# Side-chain edits in a nanobody modelled against toxin HigB-2

A phenylalanine on a strand of HigB-2, a toxin from Chloroflexota, offers a binder both an aromatic ring to lean on and a backbone to hydrogen-bond with. Beside it lies a helical surface that mixes hydrophobic and charged side chains. The binder considered here is a 114-residue nanobody (VHH). All structures and binding effects below are computed, not measured.

Target sequence, which may be one domain of the protein: MPYHFLFTEWFDRNLKFLRKHNPTLRADFEAFLRDFDADAHPMIPGTGGARKARMKAKARGKRGGYRVIYYFVTADQEVWLITIYDKVQQENLSAADTARVLKIIEAIQAAK

Starting nanobody: QVQLVETGGGLVQPGGSLRLSCTASGFPADEDHMTWYRQAPGKQRELVAVIFAVLDFANYTDSVRGRFTISRDNTKNMVYLQMNSLKPEDTAVYYCNVQRYGSWGQGTQVTVSS

Predicted complex (target, then binder):
Amino acid sequence: MPYHFLFTEWFDRNLKFLRKHNPTLRADFEAFLRDFDADAHPMIPGTGGARKARMKAKARGKRGGYRVIYYFVTADQEVWLITIYDKVQQENLSAADTARVLKIIEAIQAAK
Amino acid sequence: QVQLVETGGGLVQPGGSLRLSCTASGFPADEDHMTWYRQAPGKQRELVAVIFAVLDFANYTDSVRGRFTISRDNTKNMVYLQMNSLKPEDTAVYYCNVQRYGSWGQGTQVTVSS
């Protein structure tokens, strides 16, 4: 896979939480990264360019799954994994989380 | 202060093996995503392997998958790259990197030649 995946502290913290509740999370995440297509997902309004991808949860069937919020820096083939959350918990980012994603993306852009 | 030191490079014949080491100091390496990159003369650095902190699994660029293995030893704060079935195309300077601090070592030369 040609992407350089980068991780925010927010993503890592949420991933640690999900690990406690999903015994197949490692395998699910490996499959997600293997099949990842950074261009395949729509942008989220108000975030400055973040996108939402679905990560399947093999052990949890059709009703399980996670949303991965990421930002793709095309020129560098970088995929910033910003946050992850359980689909059952919420479908879309809250207004507060949307603003948080925007600030993270602004910081990524400023560091370029 | 964060430092990374790569060792273990050398000259090896095609089909041979080498084990690279990355000694980390100033941070606990098992809490960060650790990456091996390589750079051949006249080319940009390319990703070789990553070992992820949270889920403790590895991912590889396609050209090394099945031949290279990244691992860590938490008691020594070290990350390794075991390179088997080496090919002339693997000739490069190999670098260890940690994302959180943006830190790089000086690199270690691997040369695969008849």

Numbering is sequential along each chain and follows no antibody scheme. In the starting model, the nanobody's CDR2 loop lies against the target's helices and reaches the strand phenylalanine, Phe7. CDR1, CDR3 and the framework add polar contacts. Each mutant is compared with the parent, meaning the best design up to that point.

## 1. Leu55Phe

Leu55, in the binder's CDR2, nestles among target residues Leu15, Arg19, Leu25, Arg26 and Phe29. The edit replaces its branched side chain with an aromatic ring.

The prediction for the binder is that Leu55Phe makes it bind the target far worse. The mutant cannot be placed with confidence, so its contacts are unknown. A rigid ring may be too bulky for a spot so closely surrounded, even though it is hydrophobic.

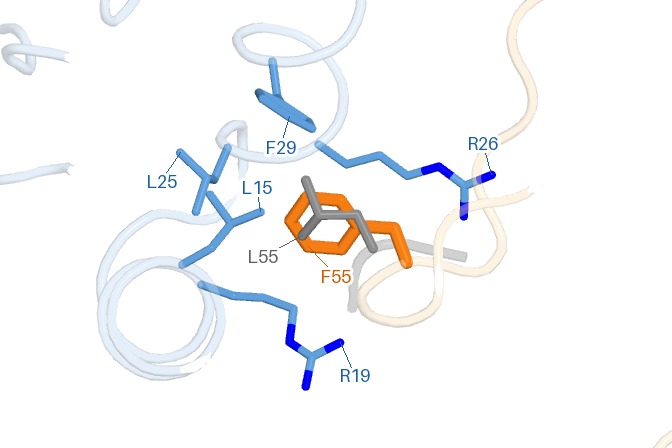
Leu55Phe is shown with target Leu15, Arg19, Leu25, Arg26 and Phe29, with the old side chain gray, the new one orange and the target's residues blue. The close-ups each come from a single predicted structure, whose polar contacts are dashed; the discussion ignores those that don't recur across predictions.

## 2. Val54Ile

The binder's neighbouring Val54 rests against target Asp12, Leu15 and Lys16, while its backbone hydrogen-bonds to Arg19. Isoleucine adds one carbon and retains the branch next to the backbone.

What Val54Ile does, in the model, is leave binding about as it was. Isoleucine keeps the same partners and the hydrogen bond, so the extra carbon appears to fit without adding anything useful. The parent keeps valine.

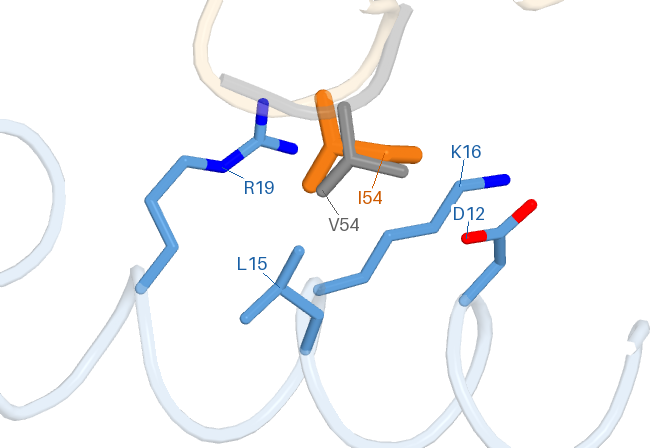
Val54Ile is shown with target Asp12, Leu15, Lys16 and Arg19.

## 3. Phe57Leu

Phe57, also in CDR2, lies on the target's helical Arg26, Phe29 and Glu30. Leucine is smaller and lacks the ring.

If the binder acquires Phe57Leu, the complex is expected to be about as stable as before. Leucine reaches the same residues, and the backbone of binder Leu55 gains a hydrogen bond to target Arg26. Aromaticity thus seems dispensable here, provided the side chain covers the patch. The edit is not carried forward.

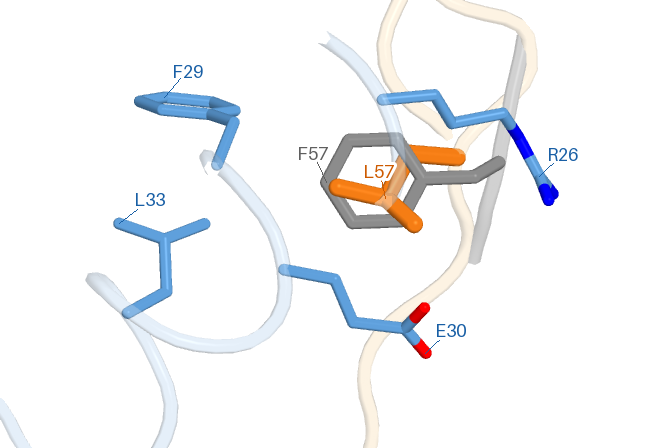
Phe57Leu is shown with target Arg26, Phe29, Glu30 and Leu33.

## 4. Phe52Asp

The ring of Phe52, in CDR2, touches both Phe7 on the target's strand and Leu33 on a helix. Aspartate is short and negatively charged.

When introduced into this binder, Phe52Asp is predicted to impair binding severely. No reliable arrangement of the complex emerges. The edit probably removes a hydrophobic bridge and leaves a carboxylate beside side chains that cannot replace the water it would shed.

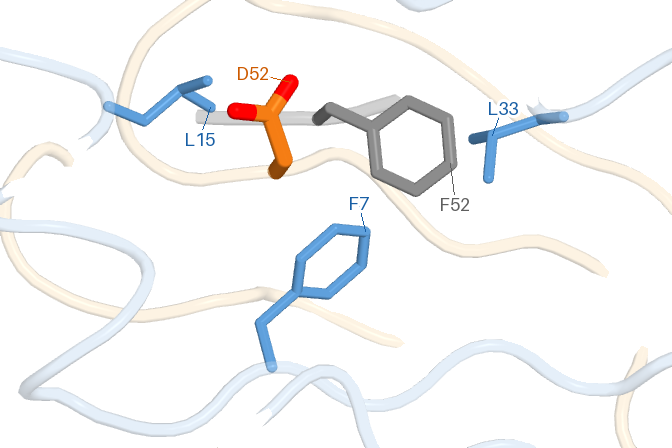
Phe52Asp is shown with target Phe7, Leu15 and Leu33.

## 5. Phe52Trp

Here the binder's Phe52, which spans target Phe7 and Leu33, becomes a larger, two-ring aromatic.

It seems from the calculation that the Phe52Trp mutant binds less strongly than the parent. Its position on the target is uncertain. The indole may be too wide for the space, although keeping a ring is predicted to cost less than introducing aspartate.

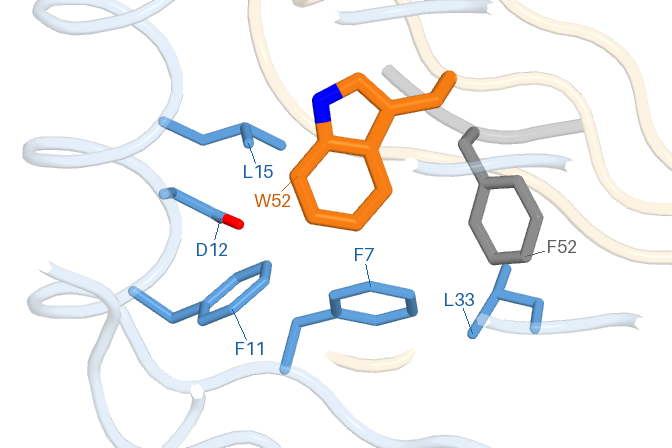
Phe52Trp is shown with target Phe7, Phe11, Asp12, Leu15 and Leu33.

## 6. His33Asn

His33, in the binder's CDR1, contacts target Phe7 and Asp12 and hydrogen-bonds to the latter. Asparagine can also form hydrogen bonds, but is shorter and not aromatic.

For this binder, the forecast is that His33Asn makes it bind worse. The model settles on no dependable pose. Histidine plausibly does two jobs, laying a ring against Phe7 while reaching Asp12, and a small amide may not manage both.

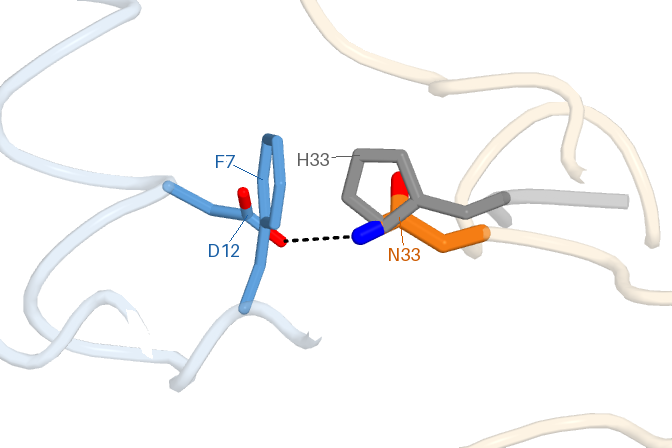
His33Asn is shown with target Phe7 and Asp12.

## 7. Val54Met

The binder's Val54, set against target Asp12, Leu15 and Lys16 with its backbone bonded to Arg19, is exchanged for a longer, unbranched side chain.

The computed effect of Val54Met is to reduce binding. The mutant's contacts cannot be assigned with confidence. Since isoleucine is tolerated, the difference may lie in shape: branching beside the backbone restrains a loop, whereas methionine is flexible and needs more reach.

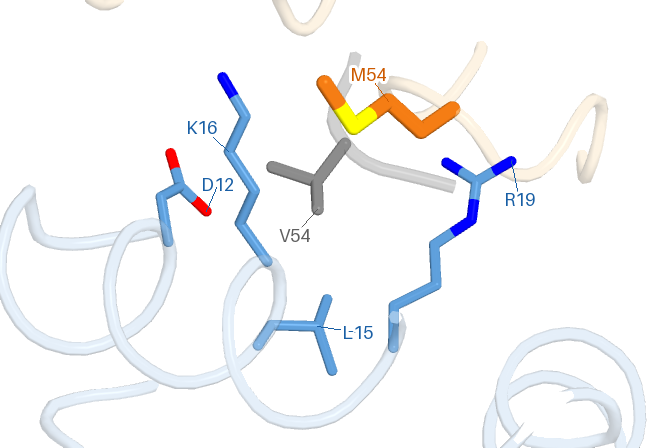
Val54Met is shown with target Asp12, Leu15, Lys16 and Arg19.

## 8. Ala58Val

Ala58, in the binder's CDR2, only grazes target Glu30. Valine adds two methyl groups.

Assuming the binder acquires Ala58Val, the modelled complex is far less stable. No trustworthy pose results, and so slight an original contact does not explain the loss. A branched residue might disturb the nanobody's own structure next to Phe57.

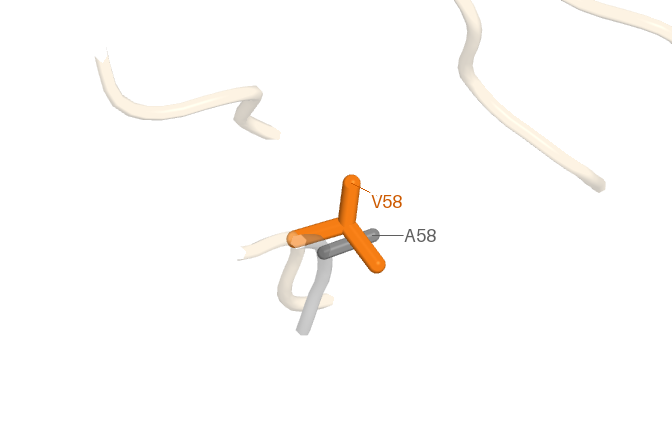
Ala58Val is shown, with no target residue close enough to be drawn.

## 9. Leu55Ile

The binder's Leu55, surrounded by target Leu15, Arg19, Leu25, Arg26 and Phe29, is changed to its isomer. The branch moves one carbon nearer the backbone.

Introduced into this binder, Leu55Ile is expected to impair binding, though less than phenylalanine does. The docking is again unresolved. Because volume is essentially unchanged, the two mutants together suggest that this pocket selects for leucine's shape as well as its size.

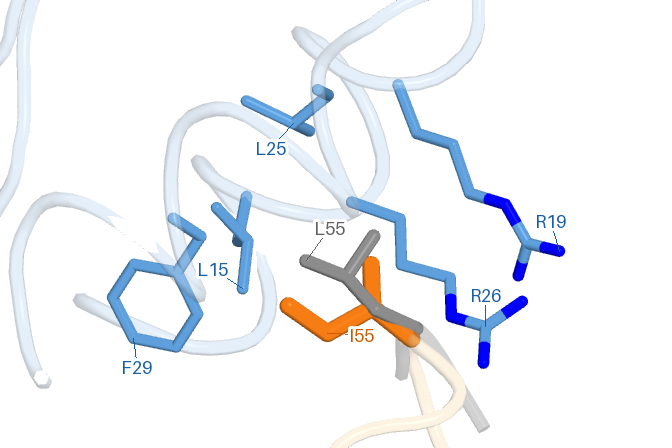
Leu55Ile is shown with target Leu15, Arg19, Leu25, Arg26 and Phe29.

## 10. Gln99Tyr

Gln99, in the binder's CDR3, lies against target Leu6 and hydrogen-bonds to the backbone of Phe7. Tyrosine substitutes a phenol for the amide.

The Tyr99 mutant appears, by prediction, to bind far less strongly than the parent. It has no well-defined placement. A slender, flexible amide suits the exposed backbone of a strand, whereas tyrosine probably holds its hydroxyl in the wrong place and crowds the surface.

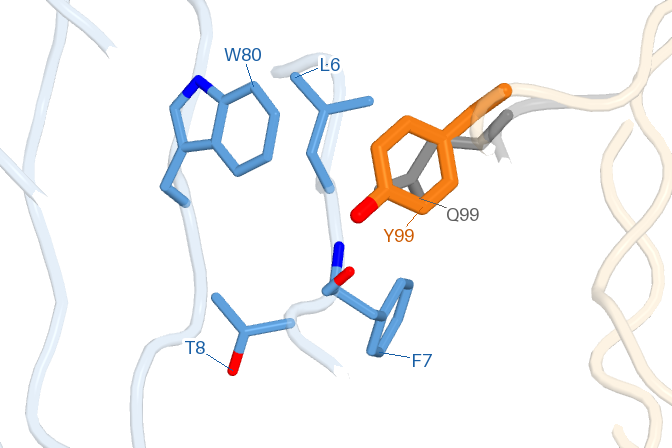
Gln99Tyr, laid onto the parent's pose, is shown with target Leu6, Phe7, Thr8 and Trp80.

## 11. Phe52Tyr

This edit adds a hydroxyl to the tip of the binder's Phe52, the ring that contacts target Phe7 and Leu33.

The prediction is that Phe52Tyr makes the binder bind far better. Tyrosine touches the same residues and shows no new hydrogen bond, so the contacts do not account for the gain. Set beside aspartate and tryptophan, it suggests that a six-membered ring fits best, perhaps with a polar tip that sits more comfortably near solvent. This mutant becomes the parent.

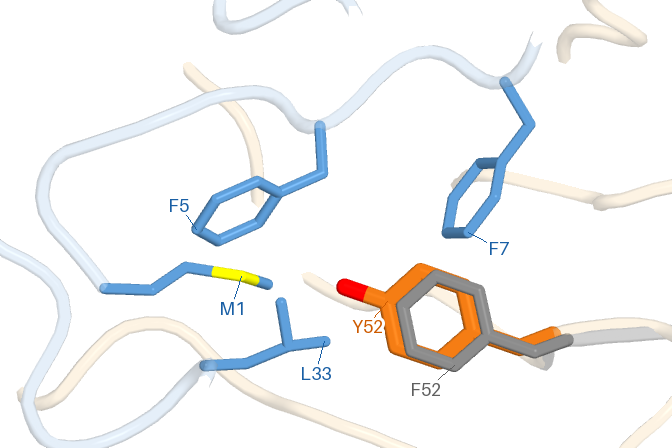
Phe52Tyr is shown with target Met1, Phe5, Phe7 and Leu33.

## 12. Ala58Thr

In the new parent, the binder's Ala58 makes no persistent contact with the target. Threonine resembles valine in shape but carries a hydroxyl.

What Ala58Thr is computed to do is reduce binding. Threonine also stays clear of the target, so any cause is presumably indirect. Both replacements tried here branch at the first side-chain carbon, which may suit this part of the nanobody less well than alanine's lone methyl.

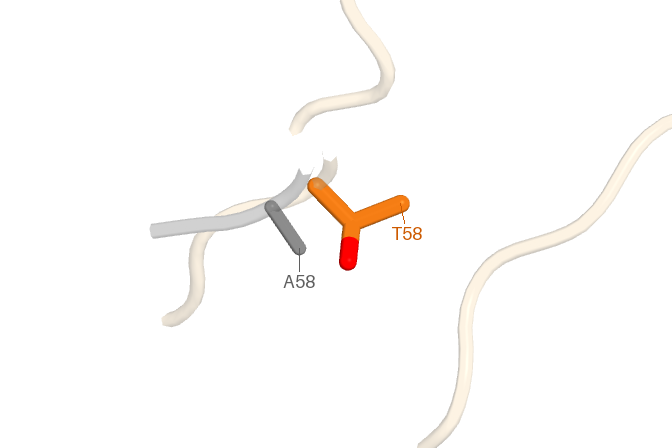
Ala58Thr is shown, with no target residue near enough to be drawn.

## 13. Phe57Val

The binder's Phe57 now covers target Leu33 as well as Arg26, Phe29 and Glu30. Valine is shorter than the leucine tried earlier.

Should the binder acquire Phe57Val, the complex is predicted to be less stable. Valine retains Phe29 and Glu30 but loses Arg26 and Leu33. Elsewhere, binder Tyr52 picks up target Phe5, while framework Tyr37 stops packing against target His4. Valine is probably too short to span a patch that leucine could still cover.

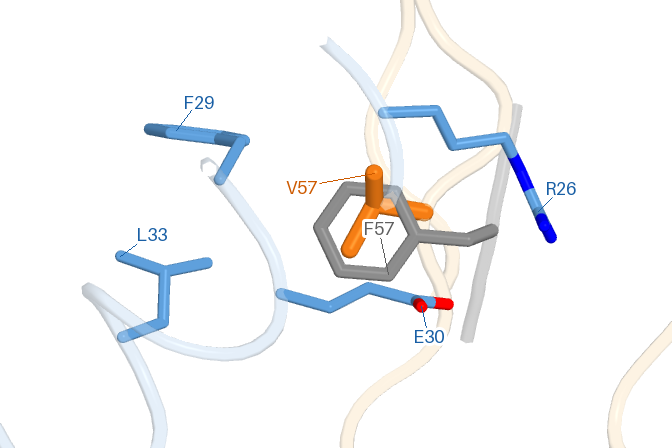
Phe57Val is shown with target Arg26, Phe29, Glu30 and Leu33.

## 14. Asp30Ser

Asp30, in the binder's CDR1, has no lasting contact with the target. Serine removes its negative charge while remaining small and polar.

When introduced into this binder, Asp30Ser improves predicted binding. Serine makes no steady contact either, leaving the gain without a direct explanation. Less charge in this acidic loop might ease its approach to target Glu9 and Asp12, or help position the binder's His33. Ser30 joins Tyr52 in the parent.

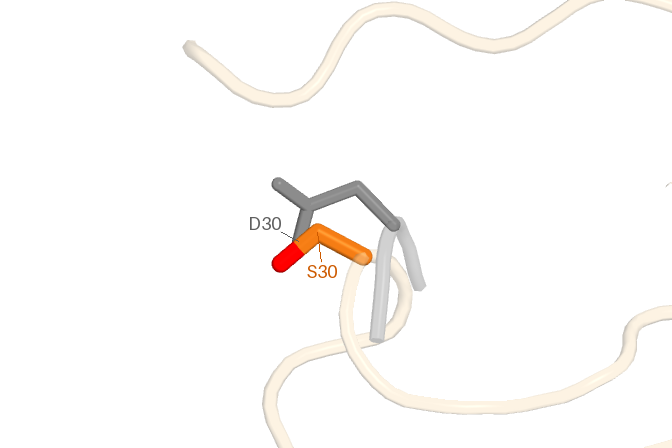
Asp30Ser is shown, with no target residue close enough to be drawn.

## 15. Val54Trp

The binder's Val54 still meets target Asp12, Leu15 and Lys16, and its backbone still bonds to Arg19. Tryptophan greatly enlarges the side chain.

It seems that the Val54Trp mutant, as modelled, binds far less strongly than the parent. It keeps Asp12, Leu15 and the hydrogen bond, but loses Lys16. The binder's adjacent Leu55 also loses its packing with target Leu15, Arg19 and Leu25, suggesting that the bulky indole levers its neighbour partly out of the pocket.

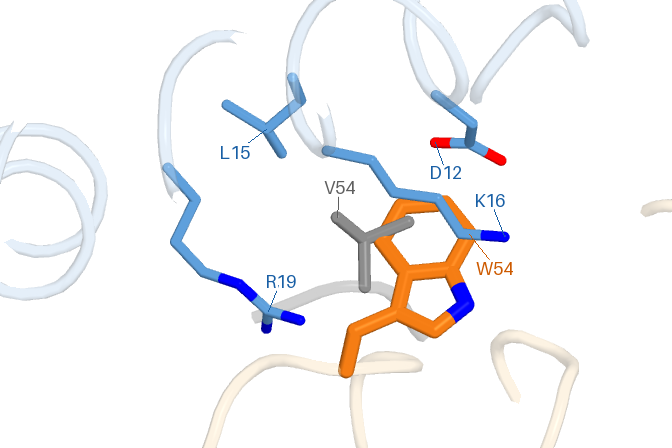
Val54Trp is shown with target Asp12, Leu15, Lys16 and Arg19.

## 16. Val54Glu

Glutamate puts a negative charge where the binder's Val54 touches target Asp12, Leu15 and Lys16 and bonds through its backbone to Arg19.

The forecast for Val54Glu is far worse binding. Glutamate remains against Leu15 and Lys16, but the Asp12 contact and the backbone hydrogen bond disappear. No salt bridge forms with either Lys16 or Arg19. Repulsion from Asp12 and the loss of a compact hydrophobic shape are likely causes. The parent keeps valine.

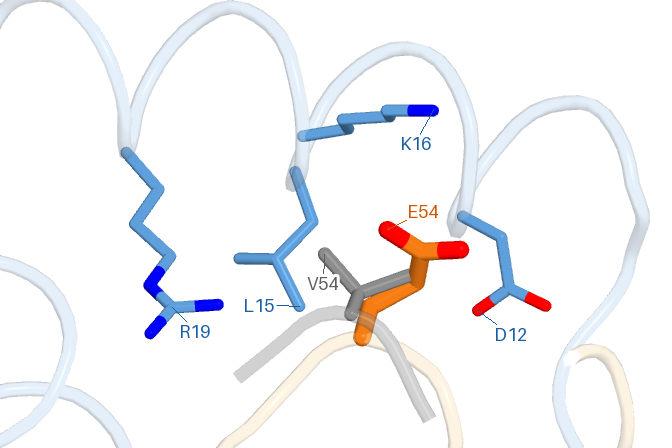
Val54Glu is shown with target Asp12, Leu15, Lys16 and Arg19.

## The final design and what the target favors

The best design carries Phe52Tyr and Asp30Ser. It is predicted to bind far better than the starting nanobody, and its modelled interface is of moderate confidence.

Final nanobody: QVQLVETGGGLVQPGGSLRLSCTASGFPASEDHMTWYRQAPGKQRELVAVIYAVLDFANYTDSVRGRFTISRDNTKNMVYLQMNSLKPEDTAVYYCNVQRYGSWGQGTQVTVSS

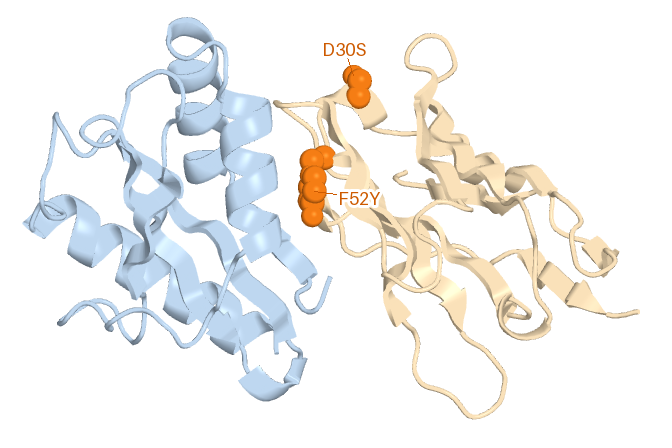
The whole final complex is shown with the target pale blue, the binder pale orange and the side chains that differ from the start as orange spheres.

The predictions favor a closely fitted, largely hydrophobic CDR2. On the binder, they prefer tyrosine at 52 against target Phe7 and Leu33, and leucine at 55 among target Leu15, Arg19, Leu25, Arg26 and Phe29. Position 54 suits compact valine or isoleucine, with its backbone bonded to target Arg19. Position 57 needs the reach of phenylalanine or leucine across target Arg26, Phe29 and Glu30.

Around this core, they favor keeping binder His33 for target Phe7 and Asp12, and binder Gln99 for the backbone of Phe7. The model also has binder Arg100 salt-bridged to target Glu9 and binder Tyr37 hydrogen-bonded to target His4, though neither was varied. Away from direct contact, serine is preferred to aspartate at binder position 30, and alanine to valine or threonine at 58.

The changes to avoid, on these predictions, are acidic side chains at binder positions 52 and 54, oversized rings at 52, 54, 55 and 99, and shortening at 33 or down to valine at 57. Hydrophobicity alone does not seem sufficient, since methionine at 54 and isoleucine at 55 are both expected to weaken binding.